Biochemist: The target is serine-threonine kinase receptor-associated protein from Mesangiospermae: MRPILMKGHERPLTFLKYNREGDLLFSCAKDHTPTVWFADNGERLGTYKGHNGAVWCCDVSQTGESVLTIKGPHGRINRAVWGPLNKTIISAGEDAVIRIWDSETGQLLKKSDKETGHQKPITSLSKSASGSHFLSGSLDKSAKLWDARTLTLIKAYVTERPVNACAISPLLDHVVIGGGQDASHVTTTDRRAGKFEAKFFHKILQEEIGGVKGHFGPINALAFNPDGRSFASGGEDGYVRLHHFDPDYFNIKM

The starting minibinder is: MFLFNLKINDKEFKDIVSVDFEIDENGKIKELLILVPKENEDGSYTYKIYIFTSSNLASAPFLDDQ

Backbone model:
């Protein structure tokens, strides 16, 4: 599989997201305004620049603004996503604890325990298409699949590298995990050879089913197209890669 | 590490560390959640979560500067 290479960011990628229709891909990097790409061919639709540089501007008709104050987590929160029906908010961060908060009151409803939870900072949260499940990625070299309502651990996926990014296929029982820098340091040879990998696991069987190499640094963002027929990856090398699956991918039985 | 700065209706949000949202077919943002840290004097953090929900969001940020 050969990805479409999309150059336009000069700093590491931090975020990727498709629109609901799957025809647009949003990307963000450390030093630039957000960029929108066509998800089929990787052409740049545009980059928004505010009057003072890296400012993303939008007009919002106010029908539901609210402000919550959350306190109590030790260490930094790294990610927060909507829980089911936007009635809750799911957070994760440096203390390796996943928390679920009431979106109206800001009250803590649930938190992960040490027995089933992560052992190192959590770097990524990614929701299933329905929002019923989410995947967490951690520097402990694992990704974990959780029930989003009950915060019950369902599956775990162990890799050789810290996890910087993860995503759940909306079409097949697959998850994808983006490799980070391991404790032994990434060598110059690894970077030159493009050896950073997006690893695929069977969601139910927890078995590695393949991977996509080609990144010249840690992978920091992963997203599936809502149709499940392509995915995007972005990393420290500053490229967004758009991967259209070959027909053989859809014939994998595991 | 923050993702980007965001300006909504002349209000600027700096140092955003996390977002969640939907983007419609016209590039407009819907159901926006943003997470903003505030460092306390003791080095701990308090977080504000700003929530914008609207079916009629008007957005210019994703348009090309054609």
């Amino acid at each position: 599989m050969r990805p479409i290479l999309m150059k336009g960011h000069e700093r590491p990628l931090t975020f990727l997201k498709y629109n609901r229709e799957g025809d647009l891909l949003f990307s963000c990097a450390k030093d630039h305004t957000p960029t929108v790409w066509f998800a089929d061919n990787g052409e740049r639709l545009g980059t928004y620049k505010g009057h003072n540089g890296a400012v993303w501007c939008c007009d919002v008709s106010q029908t539901g603004e609210s402000v919550l104050t959350i306190k109590g987590p030790h260490g930094r929160i790294n990610r927060a996503v909507w829980g089911p029906l936007n009635k809750t908010i799911i957070s994760a961060g440096e203390d390796a604890v996943i928390r679920i908060w009431d979106s109206e009151t800001g009250q803590l409803l649930k938190k992960s325990d040490k027995e089933t939870g992560h052992q190192k900072p959590i770097t990524s949260l990614s929701k299933s298409a329905s929002g019923s499940h989410f995947l967490s990625g951690s520097l402990d070299k694992s990704a974990k699949l959780w029930d989003a309502r009950t915060l019950t651990l369902i599956k775990a996926y162990v890799t050789e590298r810290p996890v910087n990014a993860c995503a759940i296929s909306p079409l097949l029982d697959h998850v994808v995990i983006g490799g980070g820098q391991d404790a032994s340091h990434v060598t110059t040879t690894d970077r030159r050879a493009g050896k950073f990998e997006a690893k695929f696991f069977h969601k139910i069987l927890q078995e590695e089913i393949g991977g996509v190499k080609g990144h010249f640094g840690p992978i920091n963002a992963l997203a599936f197209n809502p149709d499940g027929r392509s995915f995007a990856s972005g990393g420290e090398d500053g490229y967004v890669r758009l991967h259209h699956f070959d027909p053989d991918y859809f014939n994998i039985k595991m | 590490m923050f993702l980007f700065n965001l300006k909504i209706n002349d209000k600027e949000f700096k140092d955003i560390v996390s977002v969640d949202f939907e983007i419609d077919e016209n590039g407009k943002i819907k159901e926006l959640l943003i997470l903003v840290p505030k460092e306390n004097e003791d080095g701990s953090y308090t977080y504000k979560i700003y929530i914008f929900t609207s079916s009629n969001l008007a957005s210019a940020p994703f348009l090309d500067d054609q």

Structural biologist: All structures and effects discussed here are computed by a prediction model, so real binding may differ.

Biochemist: Trial 1 makes the binder loop mutations M1S, F2Y and F52W. What happens?

Structural biologist: Computed binding goes up, and this becomes the parent. Y2 grazes the target's H32, where F2 had no steady partner. W52 lies against the target's E65, as F52 did, and position 1 stays free. The contacts change too little to explain the gain.

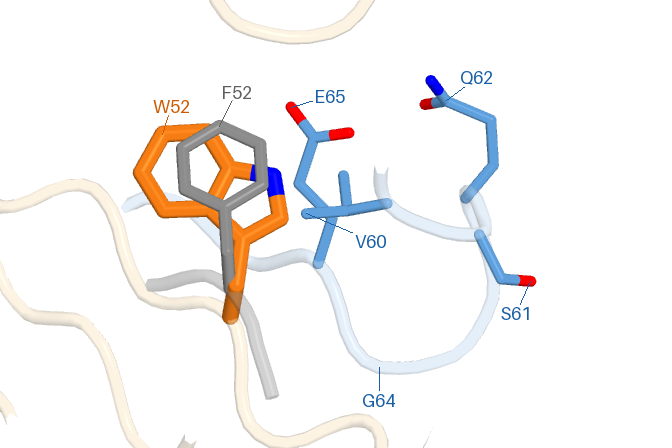
F52W near target V60 and E65, with the old side chain gray, the new one orange and target residues blue. In every panel, a dashed line is a polar contact in that particular model; the text goes by what most predictions agree on, which may be fewer bonds.

Biochemist: What about trial 2, with E12G and V17T in strands and D64W in a loop?

Structural biologist: The set is predicted to be damaging. T17 gains a hydrogen bond to the target's R76 and W64 reaches its L45 and G46, but the binder's V19 loses target F15. G12 also gives up a faint contact with target V55. Glycine's flexibility may unsettle the strand, outweighing the new contacts.

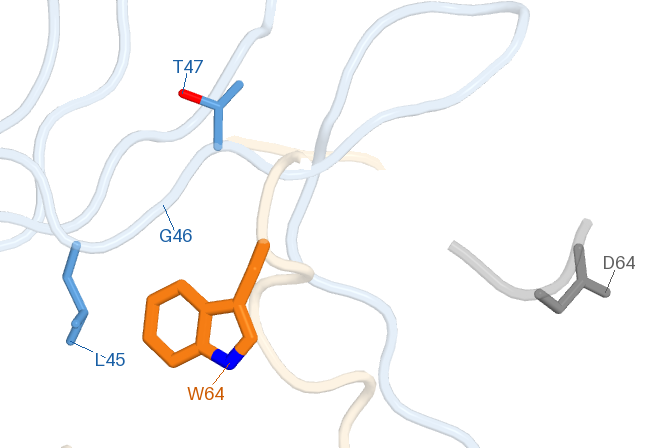
D64W beside target L45, G46 and T47, with the old binder overlaid on the new pose.

Biochemist: Trial 3 combines L3Q, L6F and E12G, all in strands.

Structural biologist: It is expected to be a weaker binder. L3 rested on the target's T14, whereas polar Q3 only brushes its W56. F6 moves from target W56 to C58, and the binder's N9 loses its hydrogen bonds to target C58 and V60. G12 again has no partner. The first strand may fit less well, though no mutation is isolated.

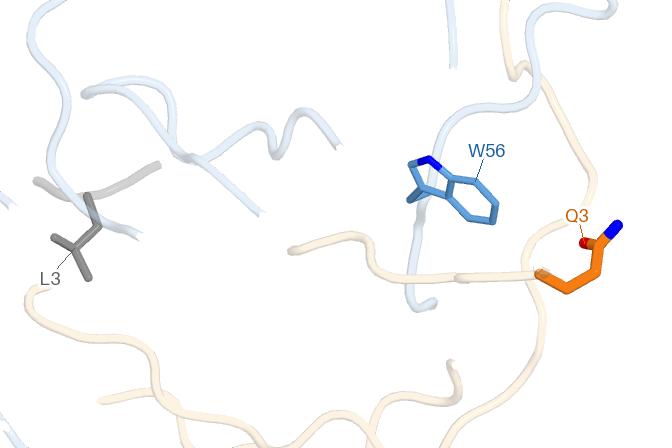
L3Q near target W56, with the old binder overlaid on the new pose.

Biochemist: And trial 4, Y47N alone, in the binder's seventh strand?

Structural biologist: That is predicted to be advantageous, and it joins the parent. N47 keeps the backbone pairing with target I70 and the hydrogen bond to the I77 backbone. It gives up the tyrosine's contact with target R76 but adds a hydrogen bond to the G75 backbone. A compact amide probably suits this loop's available backbone groups better than a bulky ring.

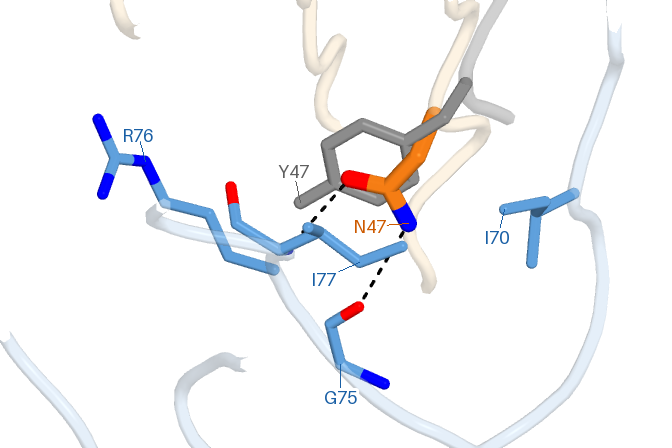
Y47N among target I70, G75, R76 and I77.

Biochemist: Trial 5 puts V17K and D20E in the third strand. How does it fare?

Structural biologist: It is less likely to bind, by the model. K17 in the binder brings positive charge close to the target's R76 and R79. E20 keeps the salt bridges to target K17 and K127, but loses aspartate's contact with target W82, including a hydrogen bond to its backbone. Repulsion, the longer acid or both could be responsible.

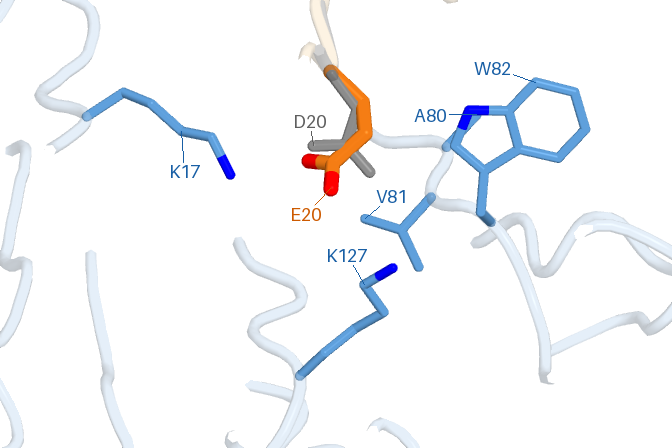
D20E with target K17, V81, W82 and K127.

Biochemist: Trial 6 has F13L and I49A in strands, plus N56A in a loop.

Structural biologist: Computed binding goes down. L13 loses the contact F13 made with target E65. A49 still pairs with the backbone of target L68, but no longer nestles against L68 and I89, which may leave a hydrophobic gap. Position 56 makes only glancing contacts either way.

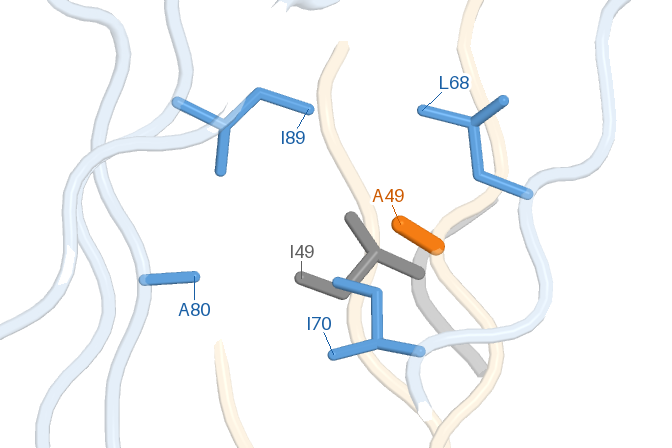
I49A facing target L68, I70, A80 and I89.

Biochemist: What do the loop mutations Y2L and A58L do in trial 7?

Structural biologist: They are predicted to be tolerated, with no clear gain, so the parent stays. L2 loses the hold that Y2 now has on target H32. L58 trades alanine's contact with target S61 for backbone pairing with D59. These changes may cancel, or both positions may be permissive.

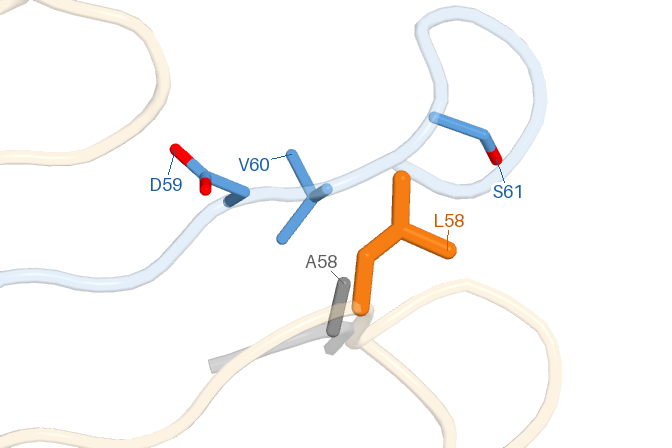
A58L alongside target D59, V60 and S61.

Biochemist: Trial 8 brings the strand mutations E12D, F13P and Y50F.

Structural biologist: Together they are expected to hurt. The binder shifts on the target. Neither D12 nor P13 has a steady partner, and F50 keeps target V67 but loses E65. Proline lacks the backbone NH used in strand pairing, so it may distort the binder, although the other mutations could contribute.

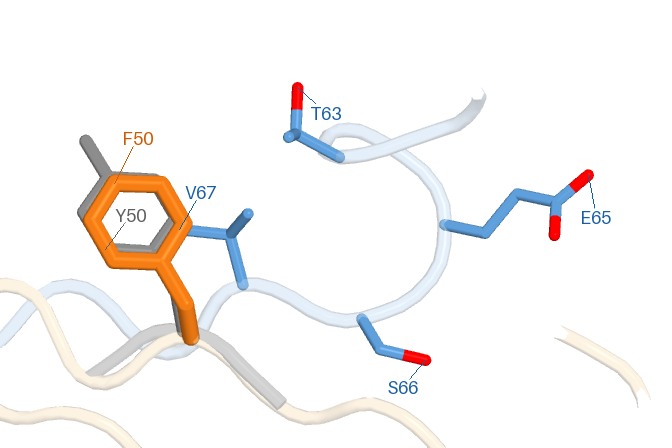
Y50F near target E65, S66 and V67.

Biochemist: How about trial 9, S18A in a strand and A58P in a loop?

Structural biologist: Computed binding is about unchanged, and the parent is kept. A18 still touches target R79 but, lacking a hydroxyl, loses the hydrogen bond to the A80 backbone. P58 leaves target S61 and skims W56. The binder's N5 and N9 lose backbone pairing too, so not every modelled hydrogen bond seems essential.

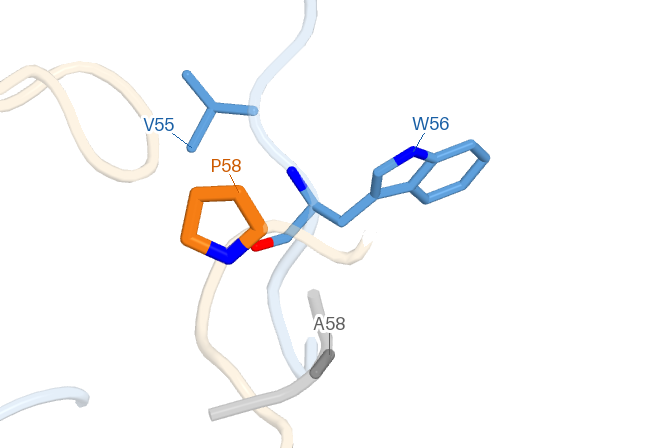
A58P near target V55 and W56, with the old binder overlaid on the new pose.

Biochemist: Trial 10 pairs F13I in a strand with F62L in a loop.

Structural biologist: The model makes this one less likely to bind. Position 62 is marginal to the interface before and after, while I13 loses target E65. Leucine, proline and isoleucine at 13 all drop that contact in poorer designs. That suggests the ring is useful, though it is never replaced alone.

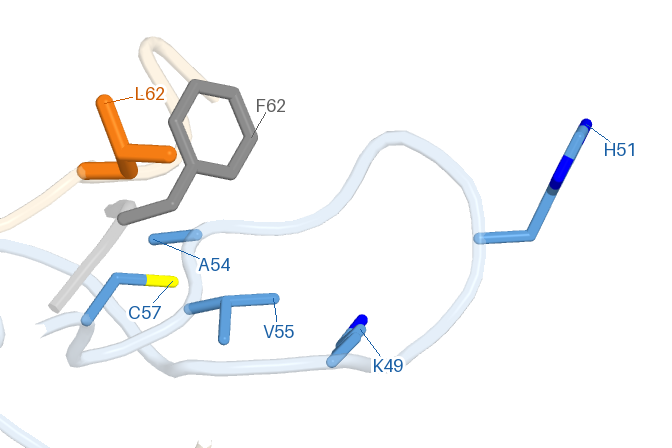
F62L near target K49, V55 and C57.

Biochemist: What is the effect of I49K, in the seventh strand, in trial 11?

Structural biologist: It is predicted to be severely damaging. The model finds no reliable placement for the binder, so new contacts cannot be described. I49 sits against the target's L68 and I89, and burying a charge there is probably costly. With the alanine and its lost contacts, this points to a need for hydrophobic bulk.

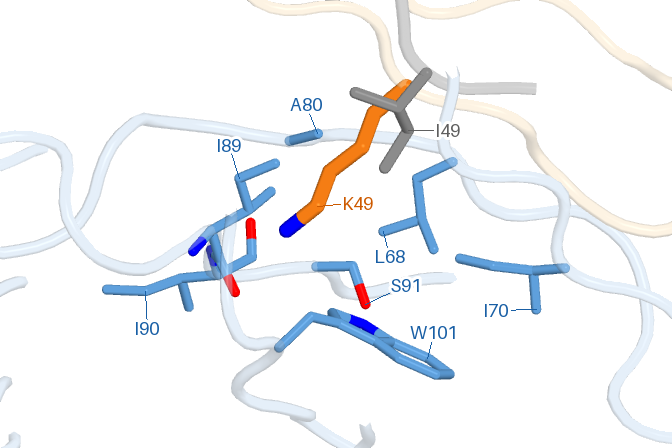
I49K with target L68, I70, A80 and I89, the variant overlaid on the parent's pose.

Biochemist: Trial 12 makes L32P in a loop and L35I in the sixth strand.

Structural biologist: The result is expected to be a weaker binder. L35 spans target I77 through A80, whereas I35, branching closer to its backbone, retains only I77 and A80. Position 32 hardly meets the target in either form, but proline may constrain the loop. The binder's D20 also loses its salt bridge to target K17.

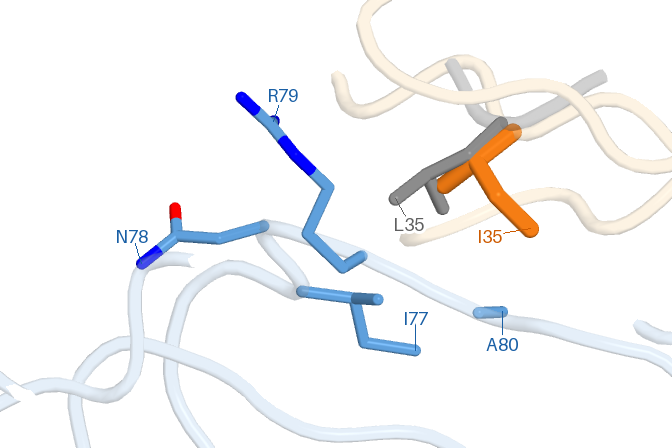
L35I against target I77, N78, R79 and A80.

Biochemist: And trial 13, with N47A and I49S in the seventh strand and L63Q in a loop?

Structural biologist: Computed binding goes down sharply. The binder moves and the strand slips register: position 47 pairs with target L68 instead of I70, and 49 with S66 instead of L68. Q63 swaps a contact with target Y48 for backbone pairing with T47. Losing both the amide at 47 and the hydrophobe at 49 plausibly removes what aligns the strand.

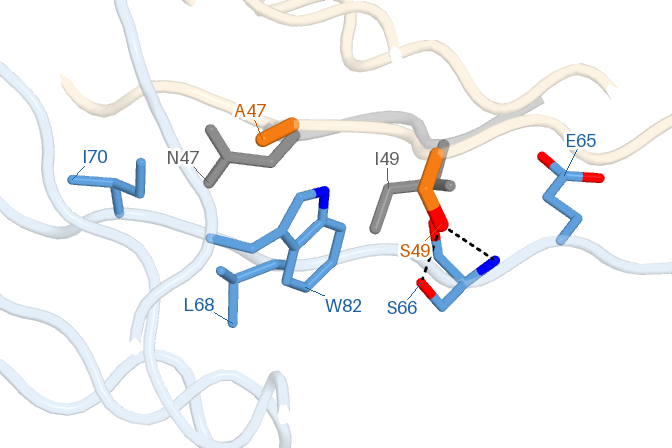
I49S and N47A near target S66, L68 and I70, with the old binder overlaid on the new pose.

Biochemist: Trial 14 combines K7D and D20E in strands with L32N in a loop.

Structural biologist: This is expected to hurt badly, and the binder's position becomes too uncertain to read contacts. In the parent, K7 pairs with the backbone of target W56 and C58, D20 bridges target K17 and K127, and L32 just grazes target W82. Aspartate is a poor strand former, so K7D may disrupt the pairing, but the blame cannot be divided.

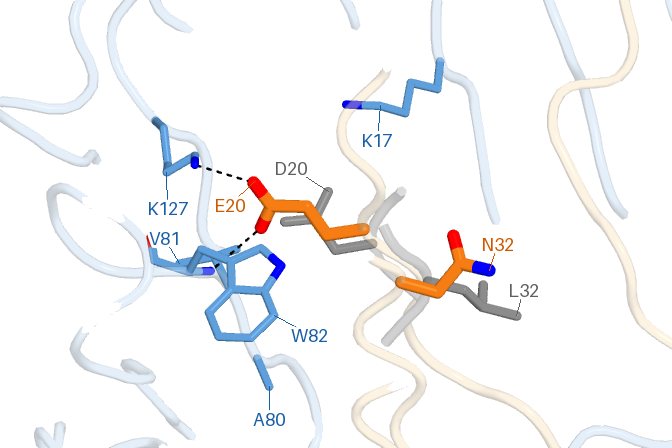
D20E and L32N with target K17, W82 and K127.

Biochemist: What follows from the strand mutations F4D and E22D in trial 15?

Structural biologist: Predicted binding goes down. F4 fits against the target's C28, P34 and W56, while D4 only brushes A54. D22 preserves the salt bridge to target R20. The likelier cause is therefore trading an aromatic ring for a small acid on a nonpolar patch.

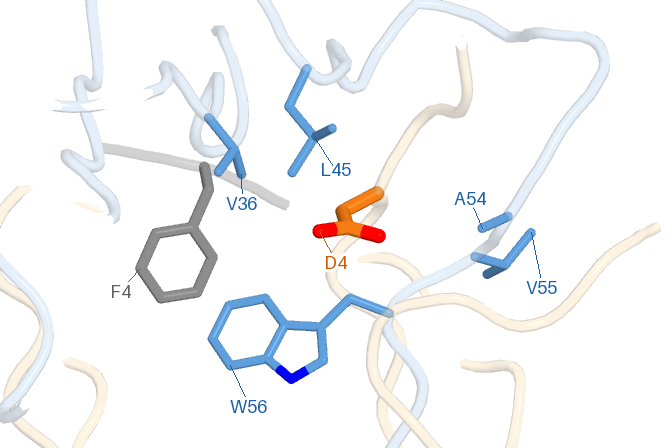
F4D near target A54, V55 and W56, with the old binder overlaid on the new pose.

Biochemist: Trial 16 has E31F in a loop and I51Y in the seventh strand.

Structural biologist: The pair is expected to help and is carried forward. F31 keeps the backbone hydrogen bond to target W82 and lies against N86 instead of hydrogen bonding to it. Y51 retains isoleucine's pairing with target S66 and contacts with W82 and I89. It also reaches V67 and S103, hydrogen bonding to the latter's backbone. The rings probably cover more surface, though neither is assessed alone.

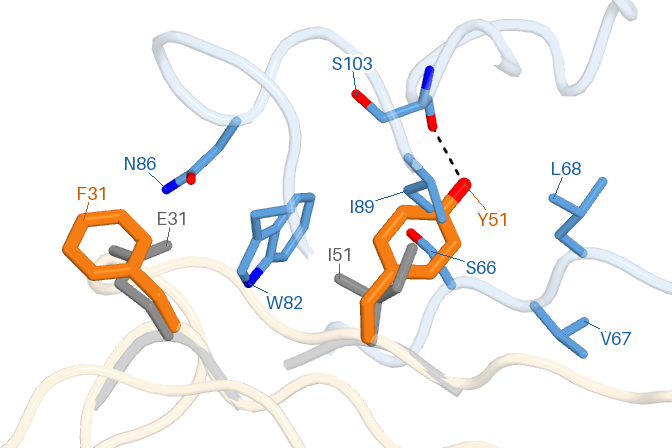
I51Y and E31F among target S66, W82, N86, I89 and S103.

Biochemist: Which design is best overall?

Structural biologist: The one from trial 16, carrying M1S, F2Y, E31F, Y47N, I51Y and F52W. It has a confidently modelled interface and is expected to be a much stronger binder than the start.

Its sequence is: SYLFNLKINDKEFKDIVSVDFEIDENGKIKFLLILVPKENEDGSYTNKIYYWTSSNLASAPFLDDQ

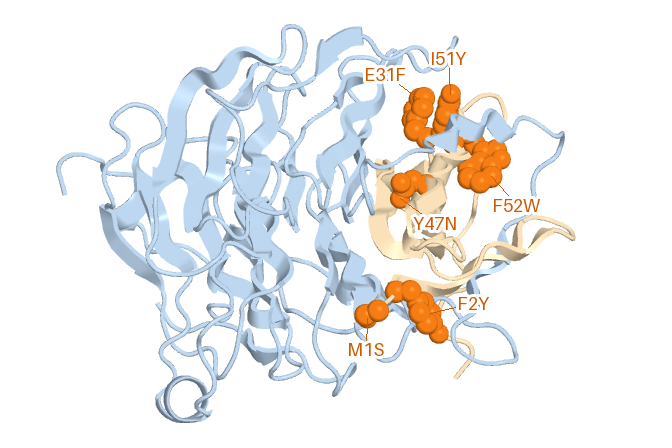
The final complex, with the target pale blue, the binder pale orange and side chains that differ from the start as orange spheres.

Biochemist: So what does this target want from a binder?

Structural biologist: The predictions favor strands that pair with its backbone, around binder positions 7 to 9 and 47 to 51, with well-matched side chains alongside. The clearest evidence, from single mutations, supports asparagine at 47 for the target's G75 to I77 loop, and hydrophobic isoleucine over lysine at 49, against target L68 and I89.

Combined mutations give weaker support for F4 against target W56, F13 near target E65, L35 along target I77 to A80, and the aromatic pair F31 and Y51 around target W82. They also favor short, acidic D20 beside target K17 and K127. The binder's F21 and I23 cover the area around target F26, but are never varied, while loop positions 2 and 58 appear flexible.

The predictions argue against charged or small residues on the hydrophobic patches, positive charge near target R76 and R79, and probably glycine or proline in the binder's second strand.